# Designing a minibinder for ribosomal protein uL6

The target is large ribosomal subunit protein uL6.

Target sequence: MSRIGKQPVKLASGLEAKLEGNKLIIKKGQDEKVIDTKGVVKVNINGDELTFEPVEETKFAKAMWGTVRALANNAVIGLTQGFEKKLEINGVGYRAQVKGNILELQLGYSHPINFEIPKGITITVEKNIITVKGSDKQQVGQVASEIRSFRKPEPYKGKGVKYVDEHIIRKAGKTAKK

Starting binder: NEEYLERMEGINSPVGALELMMEVLEELEEDGDDDADDEFMDAYEEALEKGMDEEDLIEFIKEFMRKLLQ

This is the structural model for those sequences.
Amino acid sequence: MSRIGKQPVKLASGLEAKLEGNKLIIKKGQDEKVIDTKGVVKVNINGDELTFEPVEETKFAKAMWGTVRALANNAVIGLTQGFEKKLEINGVGYRAQVKGNILELQLGYSHPINFEIPKGITITVEKNIITVKGSDKQQVGQVASEIRSFRKPEPYKGKGVKYVDEHIIRKAGKTAKK
Amino acid sequence: NEEYLERMEGINSPVGALELMMEVLEELEEDGDDDADDEFMDAYEEALEKGMDEEDLIEFIKEFMRKLLQ
């Protein structure tokens, strides 16, 4: 029995859910998320509540039971609150700004980096903090990771682009004077 | 075992990763290892309870499979 799969999912106001074959579709206006149940998870739509049951007692159905419920919950969060990742730019002269659909980064290279902002992603910059937002958790993570990769934190001074909650191992710098 | 690990590297969804993991667990059961599926199911339920996202779940399944097949 899946402890997660037994939990219902509440549909926030403005969300609709429907079933098309083996696919659970959760919508808010023009935005939607599709979850493939593979025919092994039954989804019941009871007003503003989704419940989930395995169709069979196989290991796959039990694992999918919890998985489908977790993905549905993430879809509700993504369609209502959105997901975000925050990045911090550290370094003298390092900066970022949004110019139209382009995130421009000055990271100490000979030319600025121009990152084209994908559909479904909103990027804002305040001081040295880059905020990546979107309704797709995987896409937000992927975009944030790509931006961080332009200049990963260096070990000596921690210069670069890091996740706001990232712990950076800084080397003390034992010099030749020793 | 290398065939499974190679197939898993090409998977980009938790549903696909679960399908491949089930193939591996079935093969291990045929070889007499009855405990691997319970170990996976318990660990996977815990991962779901922690709220792992799609990428984390895929990586969790990949790491579990690597340990099983070493």

All structures and binding outcomes here are predicted from computer models, not measured.

## Binder helices 2 and 3

Q: The first variant carries N12Y, D37E and E55Q. Binder D37 forms a salt bridge with target K59, E55 grazes target Q138, and N12 has no steady contact. What happens?

A: The modelled interaction gets weaker, so the starting binder remains the working design. E37 keeps the salt bridge, and the contacts do not explain the loss.

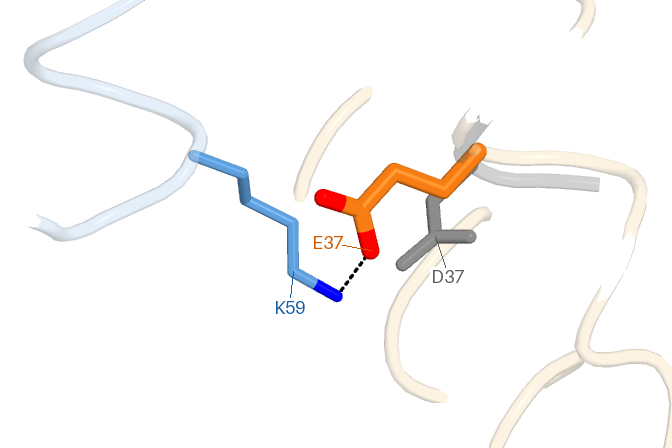
D37E beside target K59, with the old side chain gray, the new one orange and the target blue. Dashes in these pictures mark polar contacts in a single prediction; the text counts only contacts that most of the models share.

Q: Binder L18 lies against target F60, A63, M64 and T67, E45 hydrogen-bonds to target S2 and the R3 and I4 backbone, and D53 touches target K137. What do L18Q, E45D and D53K do?

A: They are predicted to weaken binding greatly, and no reliable pose emerges. Glutamine probably suits the hydrophobic patch poorly, and aspartate may fall short of the backbone.

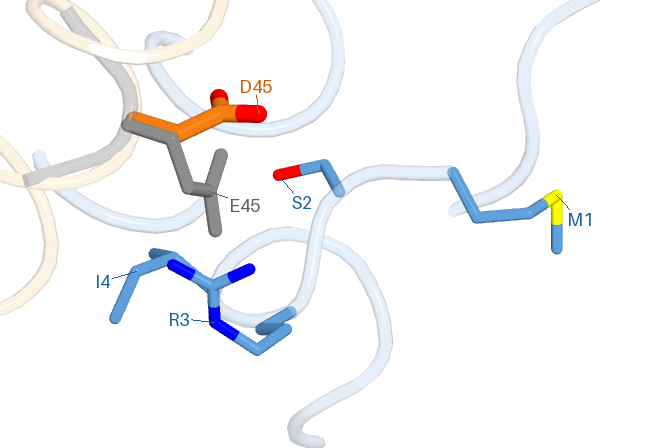
E45D laid onto the earlier pose, with target M1 through I4.

Q: Binder Y44 touches target A63 and hydrogen-bonds to T67, L48 rests on target I4 and G66, and E49 pairs with target R3. How does Y44E, L48A and E49D fare?

A: The modelled interaction gets much weaker, with no dependable placement. Shrinking three side chains on helix 3 likely removes too much contact surface.

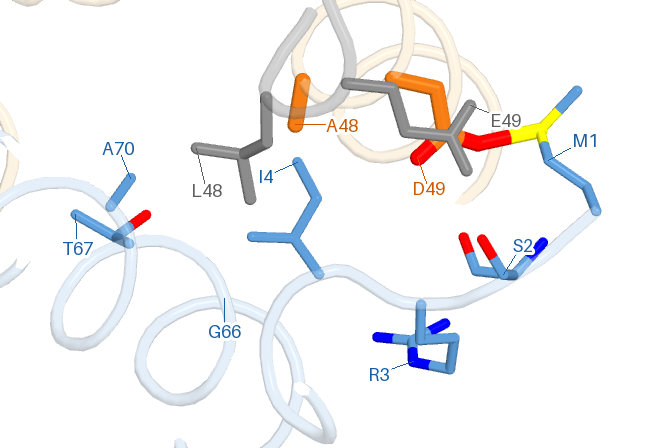
L48A and E49D near target R3, I4 and G66.

Q: Next come V15L, E29D and D37Q. Binder V15 touches target K38 and M64, D37 pairs with target K59, and E29 has no steady partner. What follows?

A: Predicted binding weakens. L15 trades target K38 for D36, T67 and L71, while neutral Q37 only brushes K59. The lost salt bridge may outweigh the added packing.

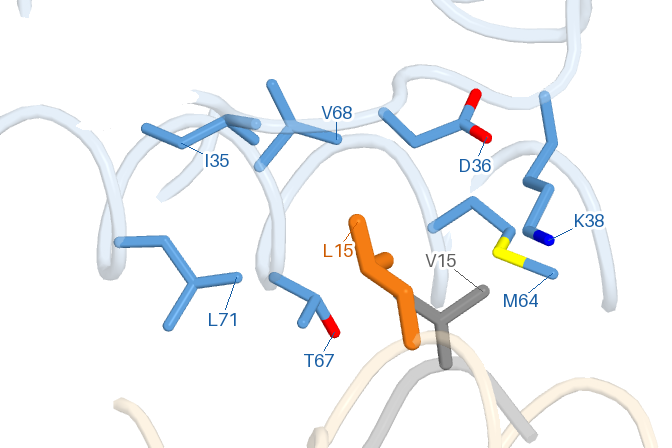
V15L among target D36, K38, M64, T67 and L71.

## The target's N-terminus and nearby helices

Q: Binder E19 pairs with target K38, E45 hydrogen-bonds to the target's N-terminal segment, and G51 makes no steady contact. What about E19D, E45W and G51K?

A: This set is predicted to weaken binding. D19 keeps its salt bridge, and W45 lies against target R3, K62, W65 and G66. However, the hydrogen bonds from position 45 vanish, as does binder E49's salt bridge, so bulk seems a poor substitute.

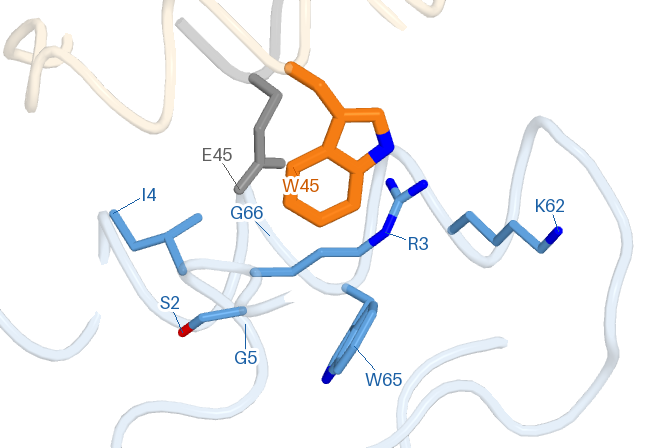
E45W near target R3, K62, W65 and G66.

Q: Are the conservative mutations Y44F, E45Q and L48I tolerated? The original residues contact target A63 and T67, S2 through I4, and I4 and G66, respectively.

A: The modelled interaction gets weaker. F44 lacks the hydroxyl that bonds to target T67, Q45 moves to target M1, and I48 loses target G66. Each could contribute.

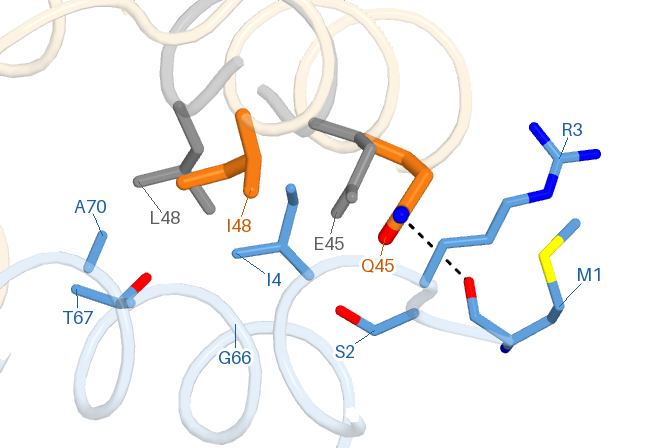
E45Q and L48I near target M1, I4 and G66.

Q: Binder L18 covers the target patch around M64, while E19 and E49 pair with target K38 and R3. What comes of L18N, E19M and E49H?

A: Predicted binding drops sharply, and the model finds no convincing pose. A polar residue on the hydrophobic patch and the removal of two negative charges are plausible causes.

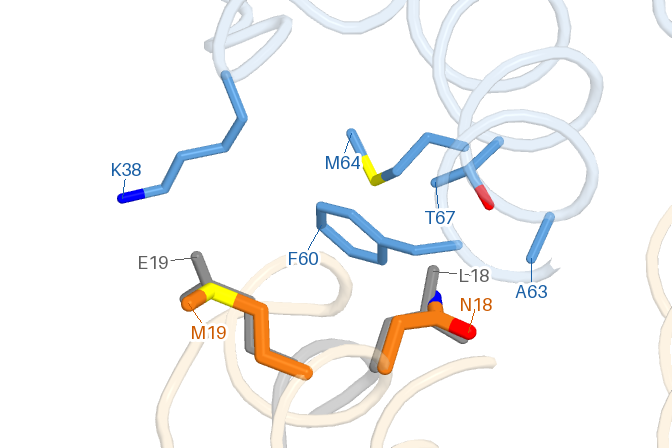
L18N and E19M near target K38, F60 and M64.

Q: Consider L18I, D37R and E45W, at positions touching the target's M64 patch, K59 and N-terminal segment. How does the model respond?

A: The modelled interaction gets far weaker, and the binder shifts. I18 retains only target F60 and A63, R37 puts positive charge beside target K59, and W45 touches target K62 and G66 without hydrogen bonding. All three look unfavorable.

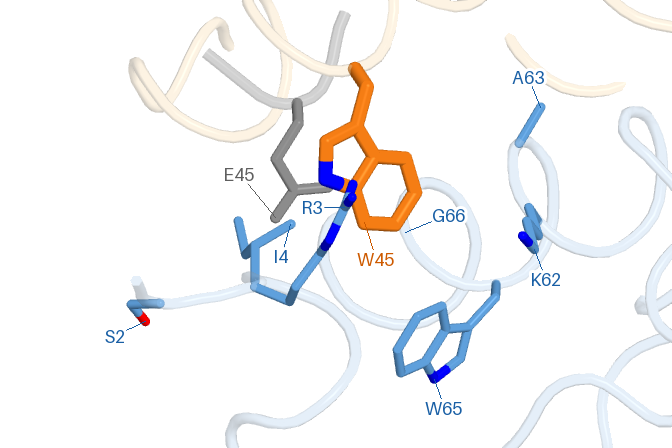
E45W near target K62 and G66.

Q: Binder Y44 bonds to target T67, E49 contacts target R3 and I4, and E55 skims target Q138. What do Y44H, E49I and E55Y bring?

A: Predicted binding is essentially unchanged, and the working design stays. H44 preserves the hydrogen bond, and I49 keeps target I4 but loses the salt bridge. Y55 touches target G141 and hydrogen-bonds to S145, perhaps compensating.

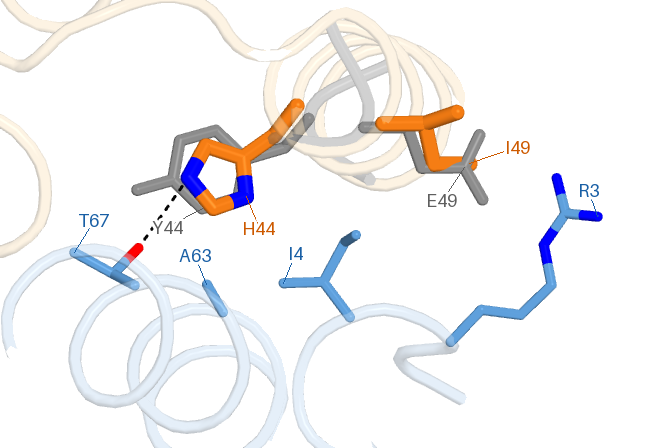
Y44H and E49I with target R3, I4, A63 and T67.

Q: What is the effect of E45A, L48P and E55P, replacing residues that meet target S2 through I4, I4 and G66, and the edge of Q138?

A: They are predicted to weaken binding severely. A45 has no steady contact, P48 loses target I4, and binder E49 loses its salt bridge. The prolines may also distort helices 3 and 4.

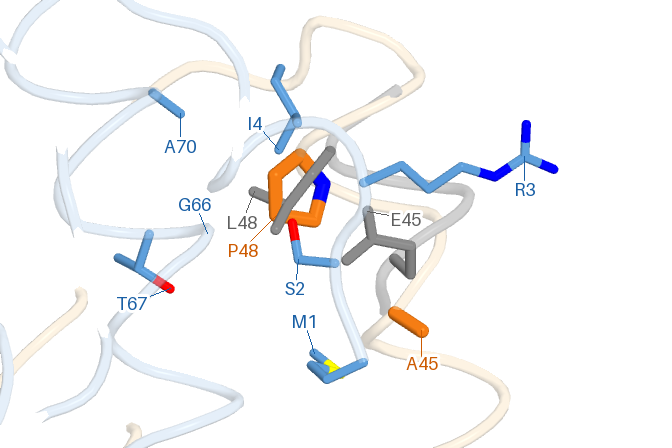
L48P and E45A near target S2, I4 and G66.

## Target L71 and the F60 patch

Q: Binder V15 touches target K38 and M64, D53 touches target K137, and E54 touches target L71. Where do V15I, D53S and E54D lead?

A: The modelled interaction gets stronger, and this variant becomes the working design. I15 keeps both partners and adds target L71, which binder P14 now also touches. S53 stays on target K137, and D54 gains a hydrogen bond to target N74. Better packing and the new bond may both help.

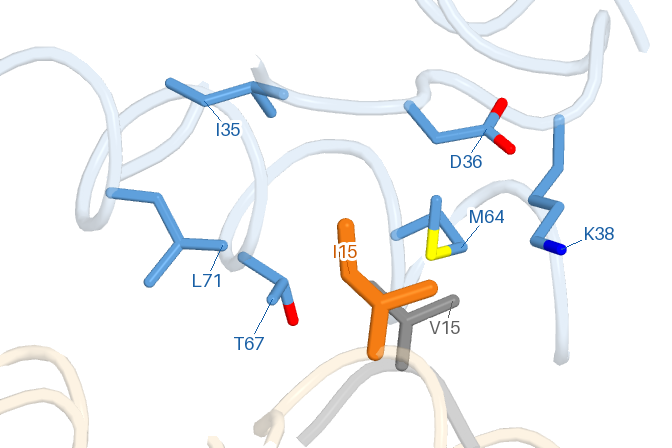
V15I among target K38, M64 and L71.

Q: In this working design, binder M22 touches target F60, while G10 and L57 lack steady contacts. How do G10E, M22F and L57I compare?

A: They are predicted to strengthen binding, and all three are carried forward. F22 spreads over target K59, F60 and A63, I57 grazes target A70 and L71, and E10 has no steady partner. The broad aromatic ring is the likeliest contributor, though it is not tested alone.

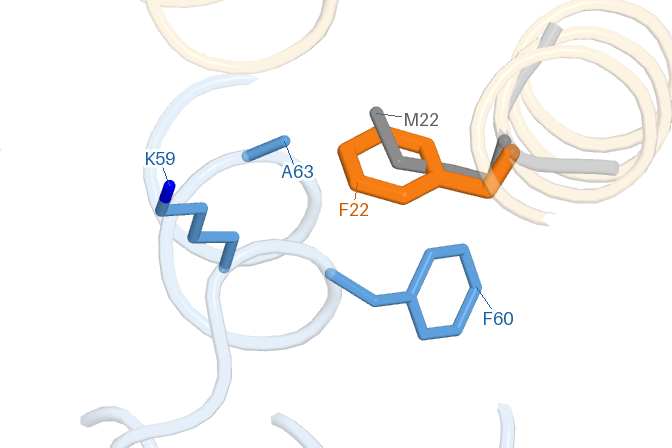
M22F against target K59, F60 and A63.

## Helix 3 and its neighbors

Q: Binder F22 covers the target's F60 patch, D38 pairs with target K59, and L48 rests on target G66. What results from F22M, D38Q and L48A?

A: Predicted binding weakens considerably and the pose shifts. M22 moves to target I4, A63, G66 and T67, while Q38 and A48 make only glancing contacts. Losing bulk and a salt bridge together probably lets the binder slide.

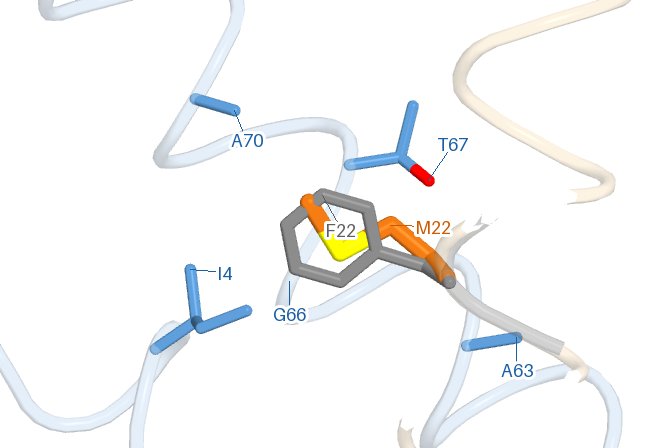
F22M near target I4, A63, G66 and T67, with the old binder laid onto the new pose.

Q: Binder I15 and D54 share target L71, D54 bonds to target N74, and E49 pairs with target R3. What about I15V, E49Y and D54I?

A: The modelled interaction gets much weaker, in a different pose. V15 keeps only target L71, Y49 sits by target F83 through K85 and K137, and I54 meets target Q138 and Q142. The lost polar contacts may have helped orient the binder.

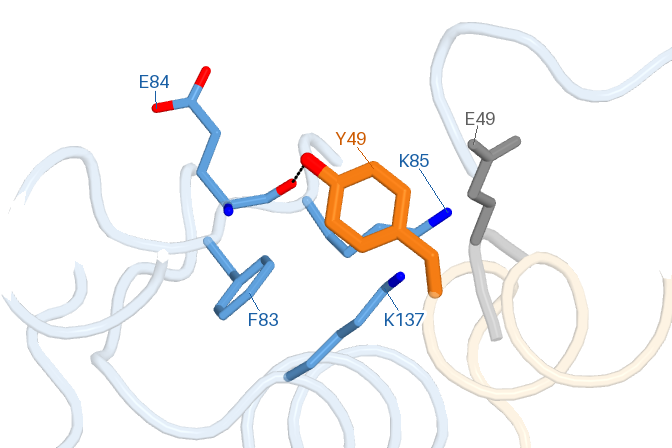
E49Y near target F83, E84, K85 and K137, with the old binder laid onto the new pose.

Q: Binder Y44 bonds to target T67, while E45 and E49 engage target R3. How does Y44S, E45L and E49I turn out?

A: It is predicted to weaken binding greatly, leaving no trustworthy pose. Since I49 appeared earlier without a net loss, suspicion falls more on the short serine and on leucine, whose side chain cannot hydrogen-bond.

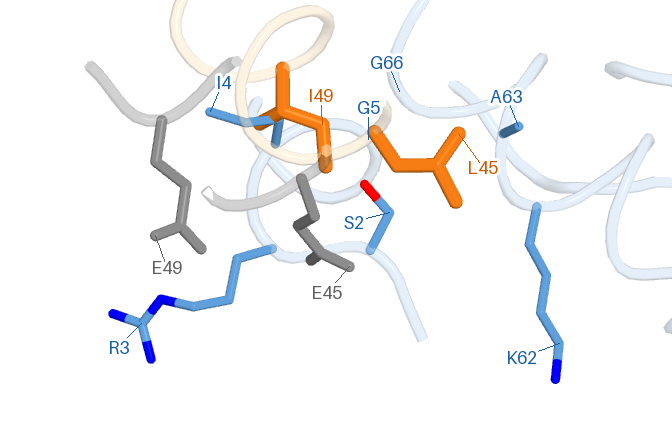
E45L and E49I laid onto the earlier pose, near target S2, R3 and I4.

## The whole interface

The best design combines G10E, V15I, M22F, D53S, E54D and L57I. Its predicted binding is far stronger than the starting binder's, and its interface is modelled with confidence.

Final binder: NEEYLERMEEINSPIGALELMFEVLEELEEDGDDDADDEFMDAYEEALEKGMSDEDIIEFIKEFMRKLLQ

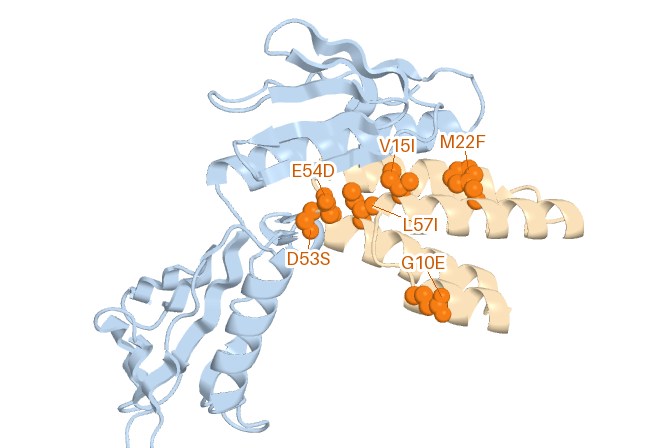
The final complex, with the target pale blue, the binder pale orange and the changed side chains as orange spheres.

The predictions favor hydrophobic binder residues I15, L18 and F22 across target F60, A63, M64 and L71, with L48 over target G66. Around them, acidic binder residues meet the target's positive charges: E19 with K38, D37 and D38 with K59, and E49 with R3, though that last pairing may be replaceable. Hydrogen bonds run from binder E45 to the target R3 backbone, from Y44 (or possibly histidine) to target T67, and from D54 to target N74.

Since mutations always come in groups, single-position lessons are inferences. The models argue against polar or β-branched residues at binder position 18, positive charge facing target K59, small side chains at 44 and 48, prolines within helices 3 and 4, and replacing E45.